The most distinctive feature of this site on the target is a tryptophan exposed on a strand, a broad, largely hydrophobic side chain with a polar edge. The target was the type III pantothenate kinase from Arenimonas, an enzyme that catalyzes the first step of coenzyme A synthesis; the sequence modelled may be only one domain of it. The binder was a nanobody. Structures and outcomes alike were computed, the latter from interface scores, and nothing was measured.

Target sequence: MADILIDSGNSRLKLARREPVGWQRVAALDFDDAHALEQALAVLAAPDVERVFLASVSKGWRAERLDYLLSGLRVPVHPIESMAEIGRLRVAYAQPRQLGVDRFLALLAASDDARDCLLLSFGSALTVDALAADGRHLGGLIAPSPAFQWQAMRDRFPGLFERQGDAGLLADNTADALATGIRHQLLGMLQRVLDGAFGGAEVPVLVGGGDAGIWLPQLPGRVEAAPDLVFLGMLRYIELNGA

Starting nanobody sequence: QVQLQESGGGLVAAGGSLRLSCAASGNNLDNYFFGWYRQAPGKERELVASIIFRFFKLYADSVKGRFTISRDNAKNTVYLAMASLKPEDTAVYYCAAVDYESSDGPFGSEEAYDYWGQGTQVTVSS

Folding the sequences together gives this model.
């Protein structure tokens, strides 16, 4: 008896397997991979799978391909949508459906913690969300991720940024200048939020997403690694709704 | 490189309470997930509770509402507070740990955990 959990983003399709007292990651697939949907189907079609839970922020052809794949399954598919409240979590957005379901689920997972905190996520976009100890989401921000910025500059200026540079305070070559700018934007933005959020009190920053490992040693503040918050949020969502 | 030692087991009457402790030693323990397992005579070892990232807690259905897992990071100690004990809770209780970066899923089957304590006996009399 198992559930499959799907976290579908703008570039990656991630799958986990949930069992009565545990879970495990089973795939992280690139939508551009010619075999990605075949691999996803093998996971989804396993004989002991009884339900599928879907958290998707995917758009366009990726969403259409995922819908097509899921429409062929013989088990129920349960889409998860952001809600105004669930358990302790109270979402700040006036229209909760506008909050990406990945951010909603990460907030839900973190809401078990009785601490004021920031959630910093390195996904397709960079996001920060503030969560109060009592479960109130206080709002957040969205910014271009370092990876997105790097790619955008390479696309706009072909041949100019062939090597990835090293960040410093200031640079004396073009590759390092771009790396320096990207790093200052990330660290400066986070520092500004740290200085102002929760009246300037020092709070933990829960850090997740694909590039978290690259950035964790460099981040200011009291940082804590928190991978898989979207999947953990899905576990909590199922628990709260499936009794 | 991680060592775990359980304590706090013993004999208790049904309806009573106990608190188990798991003292952990090693480097970089903040990156570790912890779980409590139990093994009744003649049974397979089963997960009772786990704590992930210092705060995210999961419980087996059989203990929800009666048991509480917690973690004191300053003391590197994980606790299992057990209340409303029943004879079927009689087992050897084991503390287990795994580095979250080395695991595909830090809870589930016992094979996900790399480090185990020696166990502490809990006996609940009728």
């Amino acid at each position: 008896m198992a559930d499959i959990l799907i976290d579908s983003g703008n570039s990656r399709l991630k799958l986990a397997r949930r069992e009565p007292v545990g879970w495990q990651r089973v795939a992280a697939l690139d939508f551009d991979d010619a075999h990605a949907l075949e691999q996803a189907l093998a996971v989804l079609a396993a004989p002991d799978v009884e339900r599928v839970f879907l958290a998707s922020v995917s758009k366009g052809w990726r969403a259409e391909r995922l819908d097509y794949l899921l429409s062929g399954l013989r088990v129920p598919v349960h889409p998860i949508e952001s809600m105004a409240e669930i358990g302790r979590l109270r979402v700040a957005y006036a229209q909760p459906r506008q909050l990406g379901v990945d951010r909603f689920l990460a907030l839900l997972a973190a809401s078990d913690d009785a601490r004021d905190c920031l959630l910093l996520s390195f996904g397709s976009a960079l996001t920060v969300d503030a969560l109060a100890a009592d479960g109130r989401h206080l709002g957040g921000l969205i910014a271009p991720s370092p990876a997105f910025q790097w790619q955008a500059m390479r696309d706009r200026f072909p041949g100019l940024f062939e090597r990835q540079g090293d960040a410093g305070l200031l640079a004396d070559n073009t590759a390092d200048a771009l790396a320096t700018g990207i790093r200052h934007q990330l660290l400066g933005m986070l520092q500004r939020v740290l200085d102002g959020a929760f009246g300037g009190a020092e709070v933990p920053v829960l850090v997740g997403g694909g590039d978290a490992g690259i950035w964790l040693p460099q981040l200011p503040g009291r940082v804590e690694a928190a991978p898989d918050l979207v999947f953990l949020g899905m576990l909590r969502y199922i628990e709260l709704n499936g009794a | 490189q991680v060592q775990l030692q359980e304590s706090g087991g013993g004999l208790v009457a049904a309806g009573g309470s106990l608190r188990l402790s798991c003292a952990a030693s090693g480097n970089n323990l903040d990156n570790y997930f912890f779980g409590w397992y139990r093994q009744a005579p003649g049974k397979e070892r089963e997960l009772v509770a786990s704590i992930i990232f210092r705060f995210f807690k999961l419980y087996a259905d059989s203990v929800k509402g009666r048991f509480t897992i917690s973690r004191d990071n300053a003391k590197n100690t994980v606790y299992l507070a057990m209340a409303s004990l029943k004879p079927e809770d009689t087992a050897v209780y084991y503390c287990a740990a795994v580095d979250y970066e080395s695991s595909d899923g830090p809870f589930g089957s016992e094979e996900a955990y790399d480090y185990w304590g020696q166990g502490t006996q809990v006996t609940v009399s009728s």

Residues are numbered sequentially along each chain, not by an antibody scheme. The exposed tryptophan is the target's W23. Beside it on the strands lie E19, G22, Q24 and R25. Across the site, helices present A109, A110, L229, L232 and L235 together with the acids D112 and D113, while loops supply R115, A226, P227 and D228. The surface is therefore greasy in patches and charged between them.

In the starting model, the binder's F107, in CDR3, lay against W23. Nearby, the backbones of S103 and D104 hydrogen-bonded to R25, and Y100 rested on P227. CDR2 covered the helical side: I52, F53 and F56 all met L232, F55 sat among A110, D112, D113 and L206, and R54 formed a salt bridge with E224 while lying close to the like-charged R115. This design was the first parent, the running best against which each trial was compared.

### Trial 1: F56I with F107D

Two edits were made together, F56I in CDR2 and F107D in CDR3. The pair was computed to be strongly unfavorable, and the parent was kept. In the parent, F56 covered A109, L232 and R236 of the target, and F107 lay on W23. The model of the variant was too uncertain for its new contacts to be read. One likely reason is that both edits removed an aromatic ring, and D107 also put a charge where a hydrophobic side chain had met W23. The trial could not divide the predicted loss between them.

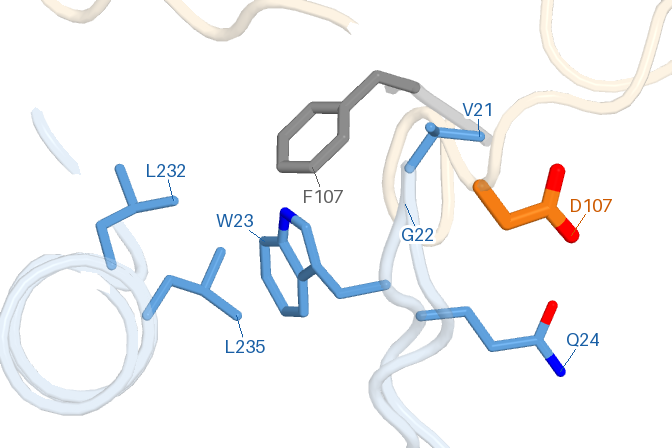
F107D laid onto the earlier design's pose, with the old side chain gray, the new one orange, and target residues including W23, Q24 and L232 blue. Only one of the repeated predictions is pictured each time, with dashes for its possible hydrogen bonds; the text follows the consensus of the predictions, so the two can differ.

### Trial 2: D104T

The edit D104T, in CDR3, was predicted to leave binding about unchanged, and the parent stayed in place. D104 had reached the target's R25 through its backbone, not its acidic side chain. With T104 that hydrogen bond was gone, and so was the neighboring one from the backbone of S103 to R25. Two lost hydrogen bonds would ordinarily suggest a penalty, so the contacts do not explain the neutral result.

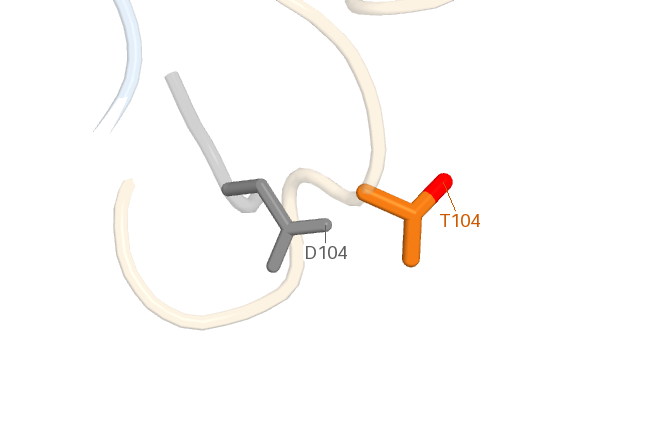
D104T, with the old binder laid onto the new pose; no target residue lies close enough to be drawn.

### Trial 3: K57L

K57L, at the end of CDR2, brought a plain predicted loss and was not carried forward. The backbone of K57 had hydrogen-bonded to the target's R236. The edit exchanged a long, positively charged side chain for a shorter, hydrophobic one, but no dependable placement of L57 emerged. Since the recorded contact belonged to the backbone, which every residue has, it does not show why the side chain mattered.

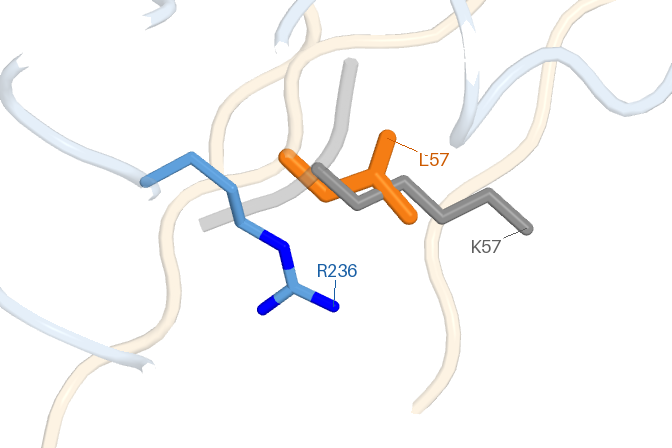
K57L, shown with the target's R236.

### Trial 4: I52L with P106F

I52L in CDR2 was combined with P106F in CDR3, and the pair was predicted to improve binding by a large margin. Both edits were carried forward in the new parent. L52 kept the contact that I52 had made with the target's L232. The visible change was at 106, where P106 had hardly reached W23 but F106 spread over E19, G22, W23 and Q24.

Elsewhere, R54 now lay against R115, and F55 added contacts with A109 and L229. In exchange, F56 left A109 and R236, and the K57 backbone lost its hydrogen bond to R236. A plausible reason for the gain is the larger hydrophobic, aromatic surface that F106 offered to W23. Because the edits came together, however, the share owed to I52L is unknown.

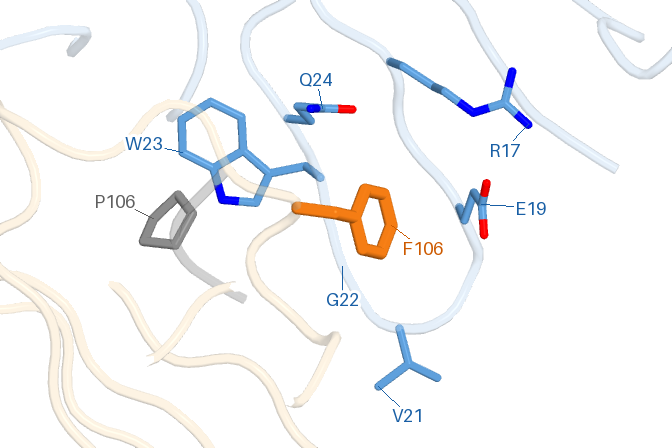
P106F, with the old binder laid onto the new pose, beside target residues including E19, G22, W23 and Q24.

### Trial 5: S103V

The edit S103V, in CDR3, was computed to be strongly unfavorable, so the parent was retained. V103 still hydrogen-bonded to the target's R25 through its backbone, just as S103 had. The damage appeared around it: Y100 lost both its backbone and its side-chain hydrogen bonds to R25, and F55 lost L229. Valine is bulkier than serine, and that may have disturbed the loop enough to cost Y100 its hold.

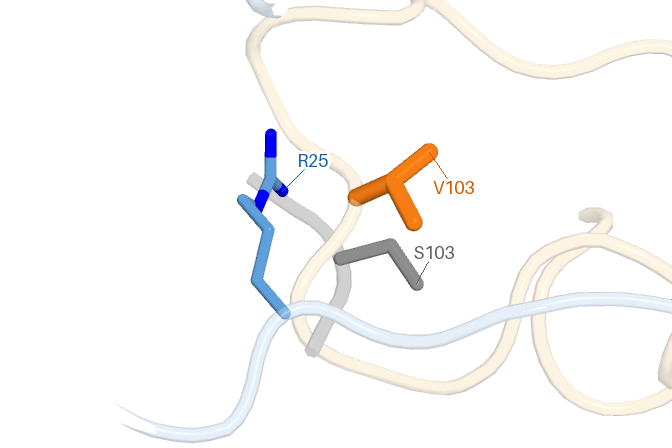
S103V, shown with the target's R25.

### Trial 6: R54H

R54H, in CDR2, gave a large predicted loss, and R54 remained in the parent. In this parent, R54 formed a salt bridge with the target's D113 and lay along R115, despite the like charges of R115 and R222 nearby. H54 made neither contact and only grazed E224. F55 also withdrew from A109 and D112, and Y100 from W23.

Some contacts returned, with F56 again meeting A109 and R236 and the K57 backbone again bonding to R236, but they did not offset the predicted loss. Histidine is shorter than arginine and usually carries little positive charge, which probably weakened the pairing with the acids here.

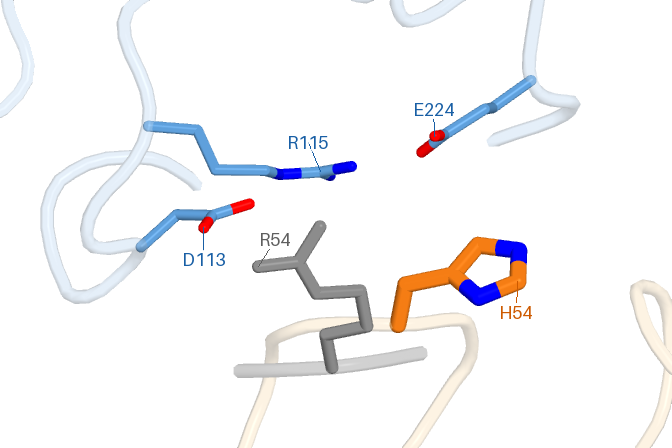
R54H, shown with the target's D113, R115 and E224.

### Trial 7: F53G

With F53G, in CDR2, binding was predicted to be severely impaired, and the parent did not change. F53 had covered A226, P227 and L232, a hydrophobic patch on the target. No reliable pose was obtained for the variant, so its own contacts cannot be described. Glycine has no side chain with which to cover that patch, which is the likeliest reason for the loss.

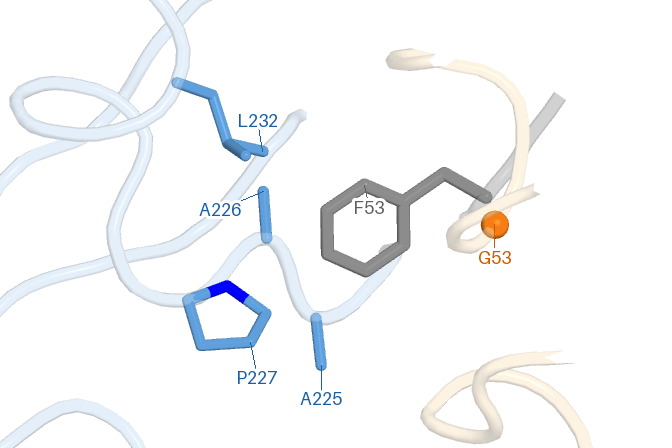
F53G, shown with the target's A225, A226, P227 and L232.

### Trial 8: S103D with F107N

S103D and F107N, both in CDR3, were tried together and computed to be strongly unfavorable; neither was kept. D103 preserved the backbone hydrogen bond to the target's R25, and N107 preserved the backbone pairing with W23. What vanished was the contact of the F107 side chain with W23 and R25.

In CDR2, R54 left R115 and F55 left A109 and L229, while F56 and K57 regained their contacts with A109 and R236. Asparagine is small and polar, so it probably offered W23 too little hydrophobic surface. Even so, S103D may have contributed to the predicted loss, and the pair does not separate the two.

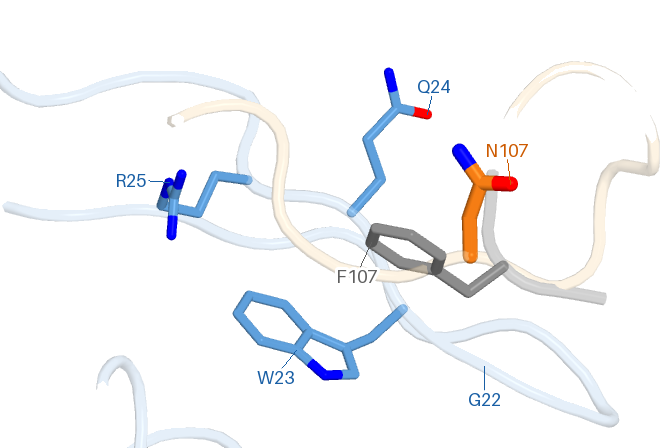
F107N, shown with the target's G22, W23, Q24 and R25.

### Trial 9: F33L

F33L, in CDR1, was predicted to improve binding by a plain margin and became part of the parent. Neither F33 nor L33 held a steady contact with the target, and no other contact was recorded as changing. The interface therefore gives no explanation for the gain.

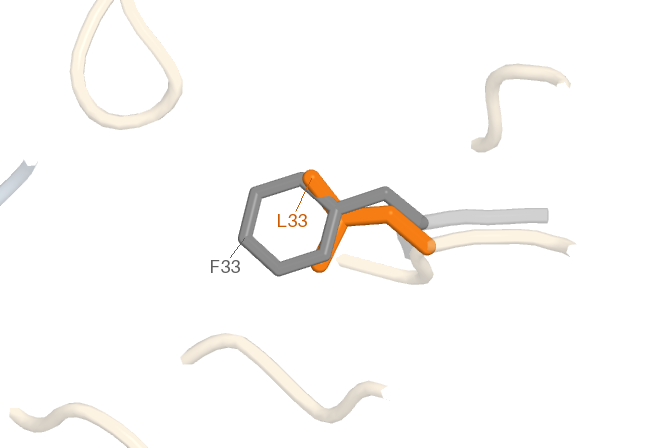
F33L; no target residue lies close enough to be drawn.

### Trial 10: S102L

The edit S102L, in CDR3, also brought a plain predicted gain, and L102 was carried forward. Like S102 before it, L102 had no steady contact with the target. The one recorded difference was in CDR2, where L58 now rested against W23. This added hydrophobic contact may have helped, although how a change at 102 produced it is not evident.

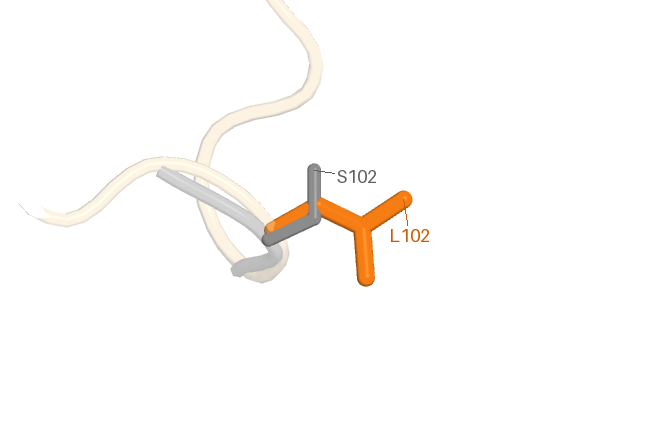
S102L; no target residue lies close enough to be drawn.

### Trial 11: F107L

F107L was computed to be strongly unfavorable, and the parent kept its phenylalanine. F107 had paired with the target's W23 through its backbone while its ring touched W23 and R25. L107 gave up all of this and lay on Q24 instead. New backbone hydrogen bonds from D104 to R25 and from F106 to W23 did not compensate, and L52 and F53 lost L232 while F55 lost L229. Leucine is hydrophobic but not aromatic, which suggests that greasiness alone was not enough beside W23.

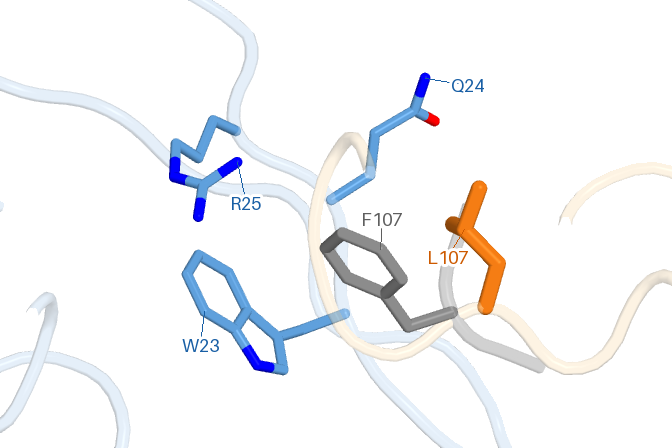
F107L, shown with the target's W23, Q24 and R25.

### Trial 12: L58E

L58E, at the edge of CDR2, was predicted to impair binding by a plain margin and was left out of the parent. L58 had rested on the target's W23, whereas E58 hardly reached W23 or G22, and F56 lost its own contact with W23. A charged side chain is a poor partner for the hydrophobic face of a tryptophan, which probably accounts for part of the loss.

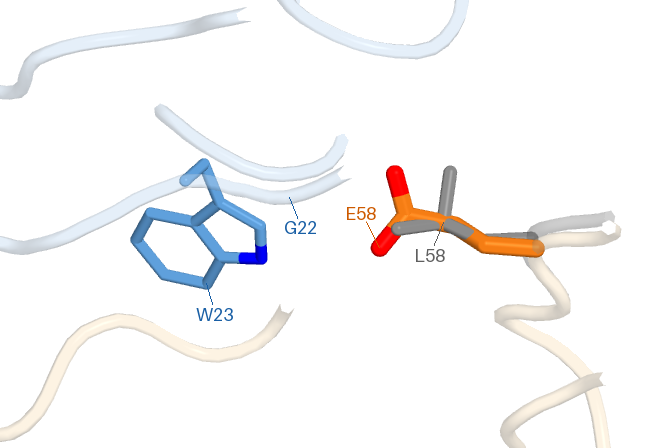
L58E, shown with the target's G22 and W23.

### Trial 13: F107K

With F107K came another large predicted loss, and the parent was unchanged. K107 lay along the target's Q24 and hydrogen-bonded to it, but no longer touched W23 or R25. The backbones of D104, F106 and G108 gained hydrogen bonds to R25, W23 and V21, yet L52 lost L232, and both F56 and L58 lost W23. Lysine has no ring to set against W23, and its charge probably suited that hydrophobic face poorly.

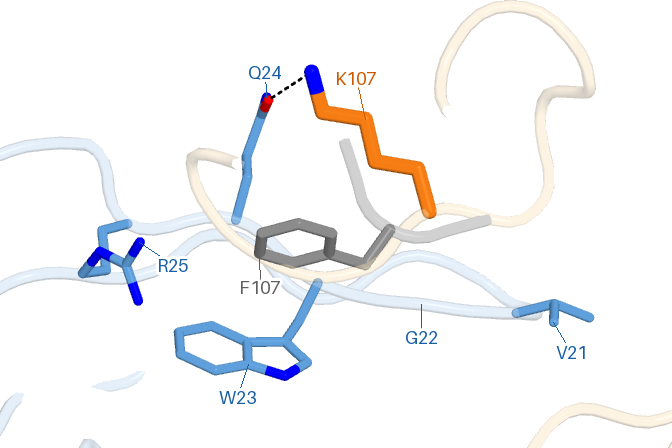
F107K, shown with target residues including W23, Q24 and R25.

### Trial 14: Y100W

Y100W, in CDR3, was computed to be strongly unfavorable, so Y100 stayed. W100 kept much of what Y100 had: contact with the target's W23, P227 and D228, the backbone hydrogen bond to R25, and a side-chain hydrogen bond to D228. It lost the side-chain hydrogen bond to R25. Around it, F56 and L58 left W23, and F107 left R25. Tryptophan is larger than tyrosine and lacks its hydroxyl group, so both bulk and lost polarity may have counted.

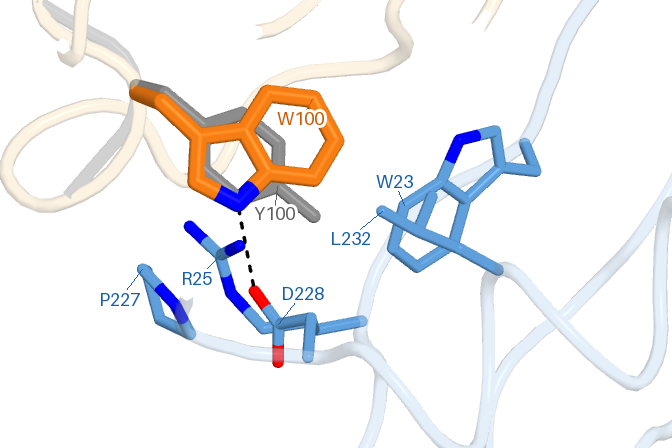
Y100W, shown with the target's W23, R25, P227, D228 and L232.

### The final design and what the target favors

The best design overall was the parent standing after trial 10. It carried I52L, P106F, F33L and S102L, and was predicted to bind far better than the start, with a confidently modelled interface.

Final nanobody sequence: QVQLQESGGGLVAAGGSLRLSCAASGNNLDNYLFGWYRQAPGKERELVASILFRFFKLYADSVKGRFTISRDNAKNTVYLAMASLKPEDTAVYYCAAVDYELSDGFFGSEEAYDYWGQGTQVTVSS

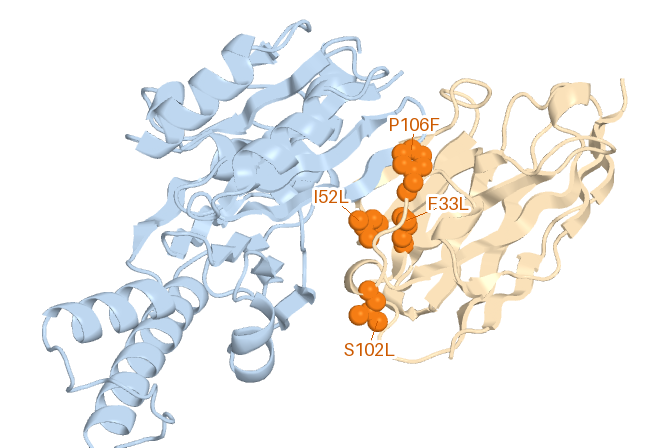
The whole final complex, with the target pale blue, the binder pale orange, and the side chains that differ from the start shown as orange spheres.

The predictions favor surrounding the target's W23 with hydrophobic side chains, aromatic at the center. Position 107 gave the most consistent lesson: phenylalanine was preferred to leucine and lysine when each was tested alone, and the paired trials with aspartate and asparagine agreed. F106 probably added to this cover, though its gain was shared with I52L. At 58, leucine was favored over glutamate.

On the helical side, F53 appears to be needed over A226, P227 and L232, and R54 for its charge pairing with D113. Position 100 favors tyrosine, which combines an aromatic ring with a hydrogen bond to R25, and 103 favors small serine. Lysine is the safer choice at 57, and leucine at 33 and 102, although the contacts do not explain why. Position 104 tolerated threonine, but only the starting design was tested that way.

What to avoid, on these predictions, is a charged or small polar side chain against W23, the loss of the ring at 53, and extra bulk at 100 or 103. New hydrogen bonds did not make up for the lost aromatic contact at 107.